The target is a transcriptional repressor from Chloroflexota bacteria. Its site for the binder, an antibody Fv, spans several helical segments and neighbouring loops.

Target sequence: MSCEGDLAEELRELGFRVTPQRRVILHILLHANTHLTPTQVYEQAHEALPGLTETTVYRTLEFLAQAGLAQIAFSGNSKRAYEISDHDHHHLICQKCGKGIEIPHAKLEALFADLEASANFQLTHNHITFLGLCPACQAD

Starting binder: VH: QVQLVQSGAEVKKPGASVKVSCKASGYTNDDNALHWVRQAPGQGLEWMGYIFPDDGETKYNEKFKGKATMTSDTSASTAYMELSSLRSDDTAVYYCARYDVDSPVGFHYWGQGTTVTVSS VL: DIVMTQSPSTLSASVGDRVTITCKASQSIRRQLAWYQQKPGKAPKLLISDASNLESGVPSRFSGSGSGTEFTLTISSLQPDDFATYFCQQYRTGTFTFGQGTKLEIK

Predicted complex (target, then binder):
């Protein structure tokens, strides 16, 4: 797990300033157990930086995703969400309790190949979230 | 509009030094790094390093450490790169380049290039 | 350092052709890849970022794709203005590296 200081240094190594909003948003993503929407990030970031706008949060999340420090995920409602970059994984999320499991990309390679072949699509970078019920929530 | 304007071409003999300048205009104060990139004749591009103009912090590609020295003069909005102990294989076009303010996705702004020719 | 290898080194094509240039990275760079166009005597011009995002003002006949270690730049229908040299560049690490270039020549 990269610490907050390591991620800020990665930005500086790429030749960018580590602004207060960039640092705060990286901190929020680093300590999340799941991906966060821009609104969710804003709610936490605003507490640390009261003058921060939701527009600035969204712009910062896109900047971090483009820099490779964050990655874009989609929730079950097709809302755009963000998490700290970790390559080669996808998510299973319990719709009832929010429990998450990471899926290695390797488990989905055959599926992606089949989709490309059958649909004549070239799939680009995808980060998939599957929604369902965890074992505990199935018992309810 | 952001512009990067570089100093003119230089012809040098082996063993000499040269100092290339890059003057920035058309933007206020983003303080992101200014990068230097070289292109030898008929060759590809090589990243040489960067300097943060506001505090002078540098990072060098190890290949050019000891060959290149980057400095800046904030009052003149100008960055400099000095090449020392020139050899014939230092013959190249030298570019300054930088990102757009909030765009971490490649060099959006380039100087016109400065040709340095090292010949006996 | 991450080595970027382009192919082909030279490509001859006619106006109207579809061309594809590839770029391979020695290790995964995810999507942190840019494509540049350079005409003789000019500085490089950024065309595509994040592997597939067209920069403002770049014609829609240009497209990029790929992730991880293999990337492509495609020009769907060549125009006279497209004859130039093309470079890929990774920005996954702070020691940036470029491909060696692909010269696109008129046939």

Binder residues are marked HC (heavy chain) or LC (light chain) and numbered sequentially along each chain. Every structure and outcome here is computed, and nothing is measured.

## HC F52E

Is HC F52E worth making in the starting binder? Probably not: predicted binding falls sharply, and the start remains the current lead.

HC F52 rests against target G15 and F16. With glutamate, the binder cannot be placed reliably, possibly because a charge is a poor replacement for a ring on this nonpolar patch.

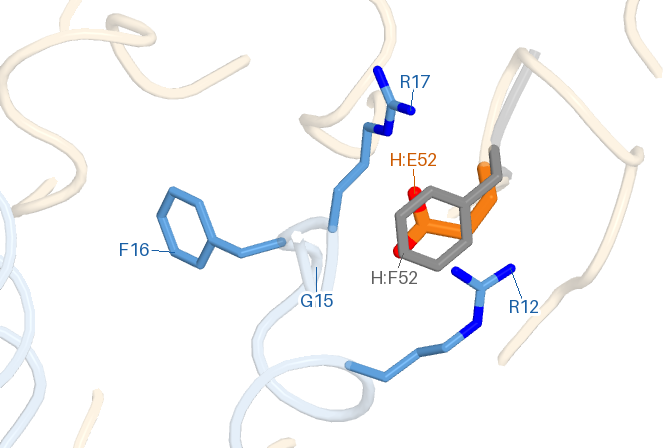
HC F52E overlaid on the earlier pose by target R12 and G15 to R17, with the old side chain gray, the new orange and the target blue. Throughout, dashed lines are the polar contacts of just the one model drawn; the text follows the consensus of the predictions, so the two can differ.

## HC N32D and D100G

Is the candidate with HC N32D and D100G better, worse or tied? Better, by prediction, and it becomes the current lead.

HC D32 keeps the contact with target F16, adding a salt bridge to target R22 and a hydrogen bond to the target R17 backbone. HC D102 loses its own bridge to that R22. HC position 100 has no stable contact either way, though glycine may let its loop relax. Neither substitution can be credited alone.

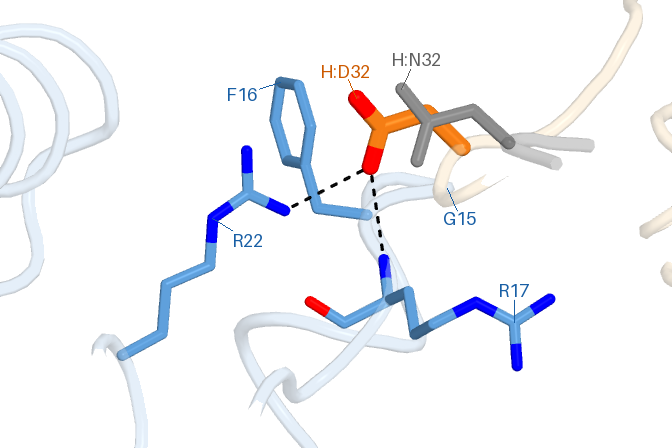
HC N32D beside target F16, R17 and R22.

## HC D31A and LC D50I

What would you expect HC D31A with LC D50I to do to binding strength? Probably nothing, by prediction, and the current lead stays.

HC A31 still touches target R17 but loses the backbone hydrogen bonds to it. Either residue at LC position 50 lies against target Q66. The lost bonds appear dispensable, or are offset.

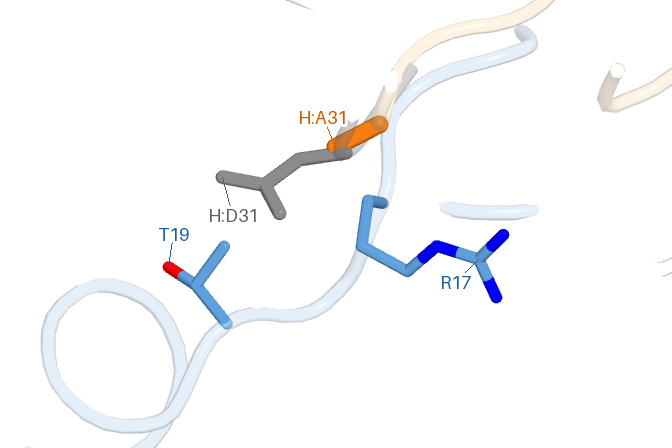
HC D31A beside target R17 and T19.

## LC R30K and R31K

Does the candidate with LC R30K and R31K bind worse than the current lead? No, they are predicted to be comparable, and the pair is not kept.

LC R30 hydrogen-bonds to target H87 and the G68 backbone, whereas lysine only grazes target S85, D86 and D88. The pose shifts, and LC position 31, previously unengaged, gains a salt bridge to target E116 and a hydrogen bond to the target L123 backbone. Gains and losses may cancel.

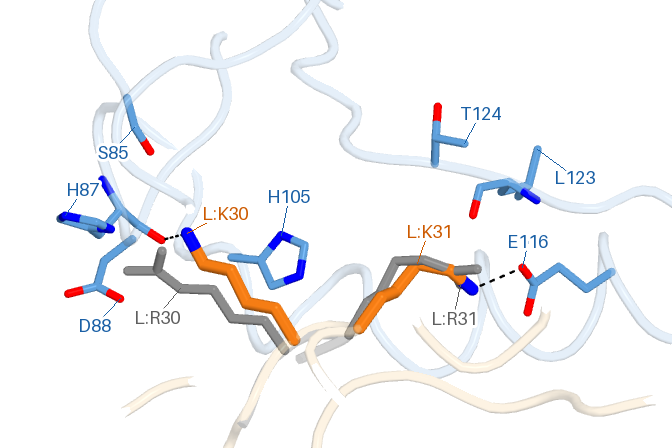
LC R30K and R31K near target H87, E116 and L123, with the old binder overlaid on the new pose.

## HC F52Q and LC R30T

Do HC F52Q and LC R30T weaken the interaction? Yes, the predicted weakening is large, and both are discarded.

In the current lead, HC F52 touches target R12, G15, F16 and R17, of which glutamine retains only R12. LC T30 loses the bonds to target G68 and H87, and the binder shifts. Losing the ring is a plausible cause, though the LC substitution may contribute.

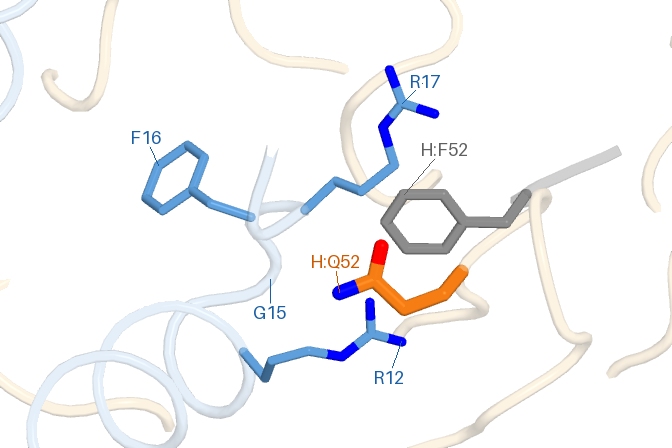
HC F52Q beside target R12, G15, F16 and R17.

## HC A33G and V105T

Do HC A33G and V105T improve on the current lead? No, they are a predicted step backward and are dropped.

HC G33 keeps the backbone hydrogen bond with target G15 but lacks alanine's close fit against it. HC T105 still meets target Q66 but loses valine's contact with target F63. Each gives up nonpolar contact, which may explain the decline.

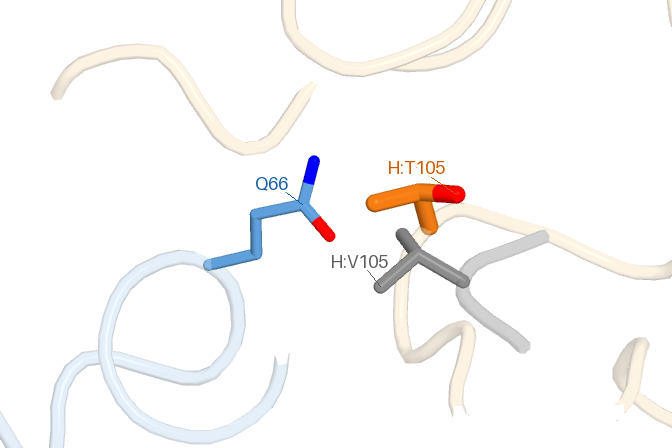
HC V105T near target Q66, with the old binder overlaid on the new pose.

## HC D31T and Y99V

Are HC D31T and Y99V worth making? Not for binding: no change is expected, so the current lead stands.

HC T31 only brushes target R17, losing the backbone hydrogen bonds. HC V99 gives up tyrosine's contact with target G15 and its bond to the target L14 backbone, but still reaches target F16. That contact may be enough here.

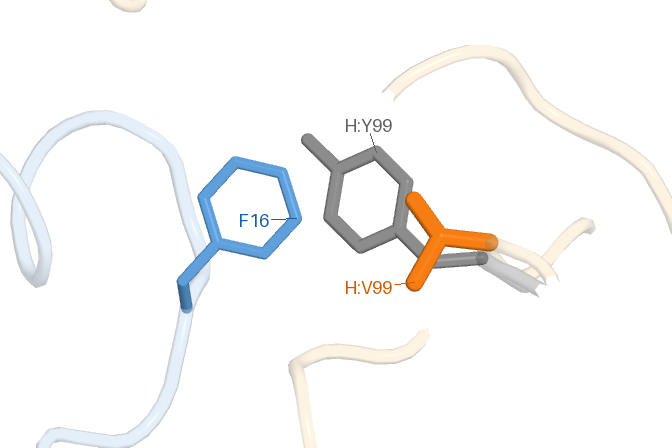
HC Y99V near target F16, with the old binder overlaid on the new pose.

## HC P104A and V105G

Better, worse or tie: which describes HC P104A with V105G? Better, as modelled, and both join the current lead.

Where proline touches only target F63, HC A104 nestles among target F16, F63, Q66 and A67. HC G105 sheds valine's side-chain contacts, but both new residues hydrogen-bond to target Q66 through their backbones. HC D102 also regains its bridge to target R22. A smaller, more flexible loop tip probably settles closer, though the substitutions' shares are unknown.

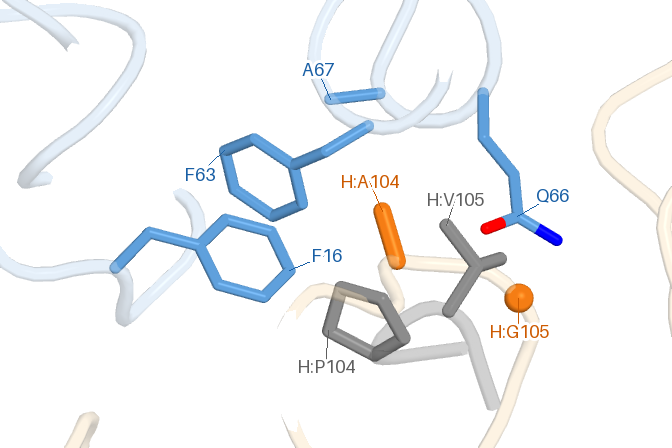
HC P104A and V105G near target F16, F63, Q66 and A67, with the old binder overlaid on the new pose.

## LC R31N

What, if anything, should LC R31N do to binding? No change is predicted, and it is not adopted.

LC R31 now leans on target T124, while asparagine merely skims target H125. This position seems to contribute little.

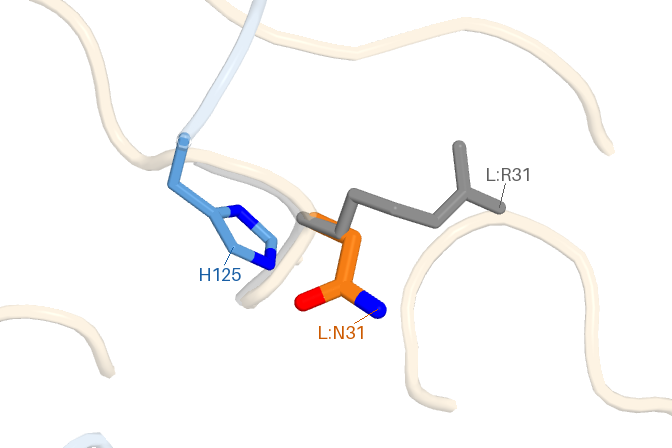
LC R31N near target H125, with the old binder overlaid on the new pose.

## HC D30E and LC D50I

Is the candidate with HC D30E and LC D50I a worse binder? No, it is predicted to match the current lead, which stays.

HC E30 keeps its backbone hydrogen bond to target R17 but no longer lies against it. LC I50 sits closer to target Q66 than aspartate does, with no evident net benefit.

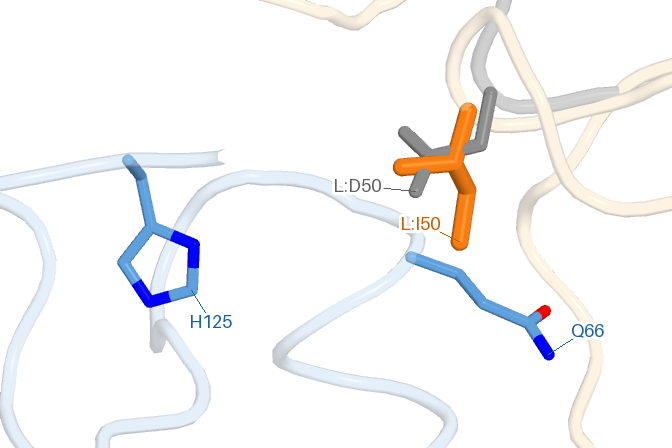
LC D50I beside target Q66 and H125.

## HC D32E and F52D

Do HC D32E and F52D loosen the hold on the target? Yes, severely in the prediction, and neither is kept.

In the current lead these positions together engage target R12, G15 to R17, and R22. The candidate has no dependable placement. An acid at HC position 52 echoes the glutamate result, so the longer side chain at HC position 32 cannot be judged separately.

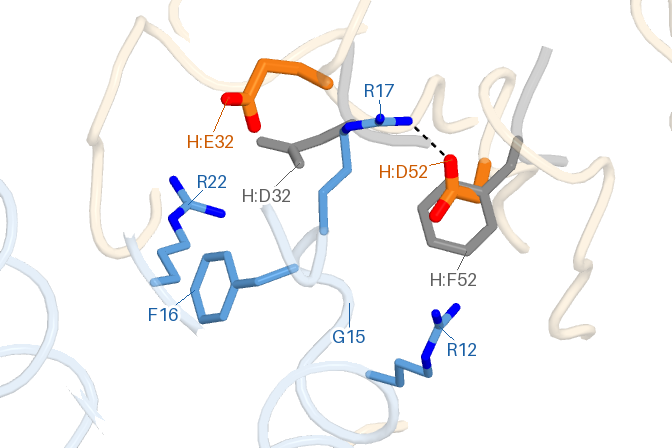
HC D32E and F52D with target R12, F16, R17 and R22.

## HC D30N

Is HC D30N an improvement? No, predicted binding is on par, and aspartate stays.

HC D30 touches target R17 and bonds to it through the backbone, while asparagine makes no lasting contact. As at HC position 31, this link appears optional.

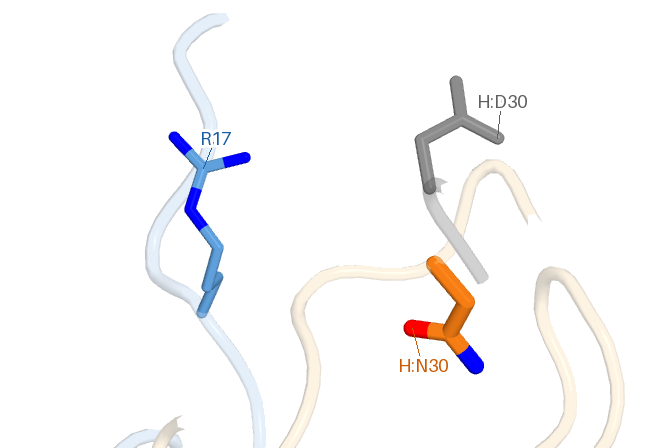
HC D30N beside target R17.

## HC Y99T

Would HC Y99T be worthwhile? Probably, yes. A gain in binding is predicted, and it enters the current lead.

Tyrosine and threonine both contact target F16, so the contacts do not explain the gain. Smaller size alone is an uncertain reason, since valine tied, albeit in an earlier lead and alongside another substitution.

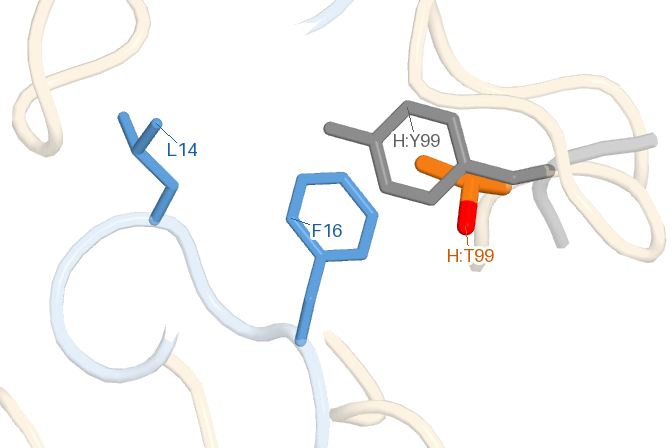
HC Y99T beside target L14 and F16.

## HC Y50D and F52N

Does the candidate with HC Y50D and F52N rate as better, worse or a tie? Far worse, as computed, and the current lead is unchanged.

HC Y50 hydrogen-bonds to the backbone of target R12 and E13 and lies against target E13 and G15, while HC F52 covers target R12 and G15 to R17. With short polar side chains replacing both rings, no trustworthy pose emerges. Lost aromatic cover is a likely cause, though the tyrosine's share cannot be separated.

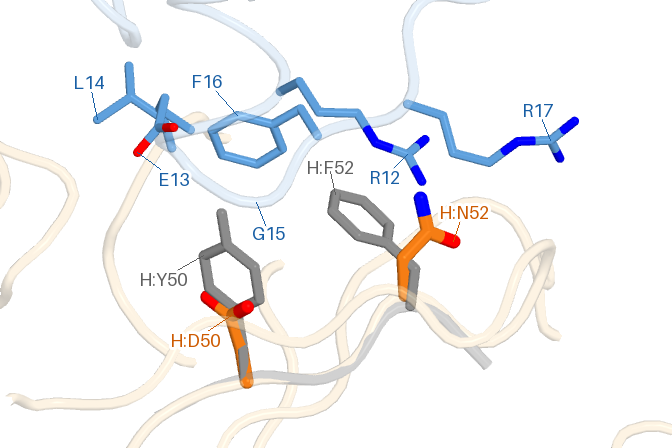
HC Y50D and F52N overlaid on the earlier pose beside target R12 to R17.

## HC D32N

How would you expect HC D32N to affect binding strength? Probably not at all: a tie is predicted, so aspartate remains.

Asparagine keeps the contact with target F16, trades the salt bridge to target R22 for a hydrogen bond, and loses the bond to the target R17 backbone. HC D30 and D31 gain backbone bonds to that R17. The charge seems unnecessary here, which cautions against crediting the earlier gain to HC N32D alone.

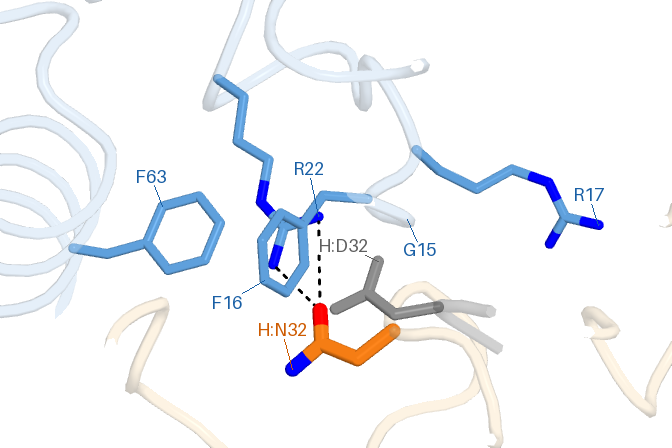
HC D32N beside target F16, R17 and R22.

## LC T93Y

Does LC T93Y bind worse than the current lead? No, the two are comparable as modelled, and threonine stays.

Either residue only grazes target L14, so the larger side chain apparently finds no extra surface to use.

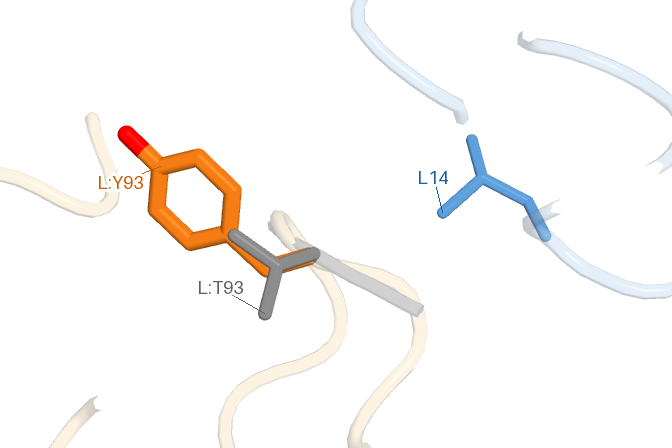
LC T93Y beside target L14.

## HC A33P

Does HC A33P weaken the interaction? Yes, greatly, according to the prediction, and alanine is retained.

HC A33 pairs its backbone with that of target G15. Proline still touches that glycine but loses the hydrogen bond, presumably because it has no amide hydrogen to donate. HC D32 and Y50 also lose their bonds to the backbones of target R17 and E13, respectively, suggesting that the disruption spreads.

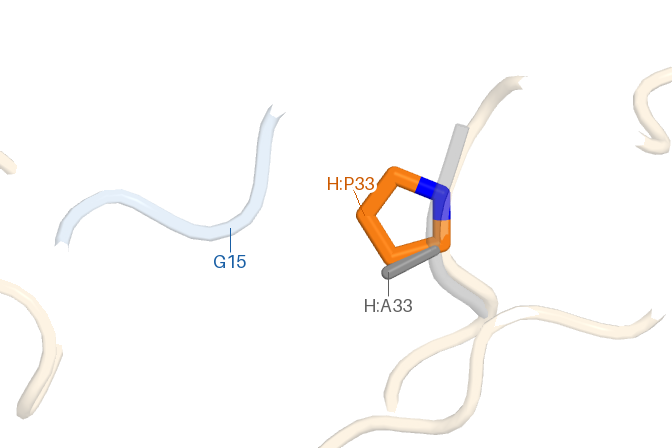
HC A33P near target G15, with the old binder overlaid on the new pose.

## What this target wants

The best design overall carries HC N32D, Y99T, D100G, P104A and V105G. It is predicted to bind far better than the start, with a confidently modelled interface.

Final binder: VH: QVQLVQSGAEVKKPGASVKVSCKASGYTNDDDALHWVRQAPGQGLEWMGYIFPDDGETKYNEKFKGKATMTSDTSASTAYMELSSLRSDDTAVYYCARTGVDSAGGFHYWGQGTTVTVSS VL: DIVMTQSPSTLSASVGDRVTITCKASQSIRRQLAWYQQKPGKAPKLLISDASNLESGVPSRFSGSGSGTEFTLTISSLQPDDFATYFCQQYRTGTFTFGQGTKLEIK

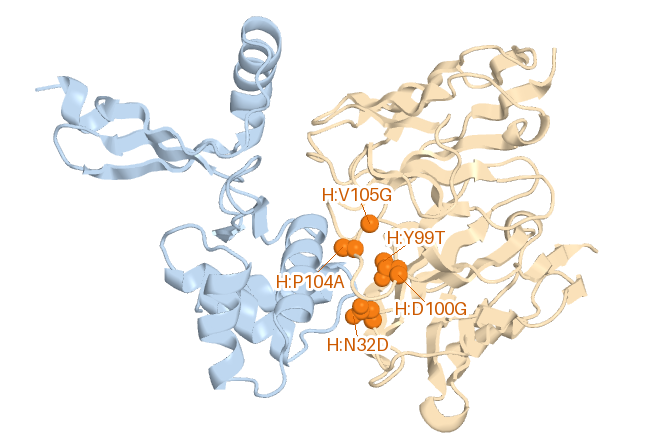
The whole final complex, with the target pale blue, the binder pale orange and the side chains that differ from the start as orange spheres.

The predictions favor a heavy chain fitted closely around target R12 to R17. Keep aromatic HC F52, and probably HC Y50: every candidate with a polar or acidic residue at HC position 52 fares far worse. Keep alanine at HC position 33 for its backbone bond and fit against target G15, and avoid proline there. At HC position 32, either aspartate or asparagine serves to reach target F16 and R22.

They also favor threonine over tyrosine at HC position 99, and a small loop tip, HC A104 with G105, that settles by target F16 and F63 and offers its backbone to target Q66. Acidic HC D54, D55, E57 and D102 pair with the surrounding target arginines, though no candidate tests them. HC positions 30 and 31 and LC positions 31, 50 and 93 tolerate the substitutions tried, with no predicted gain.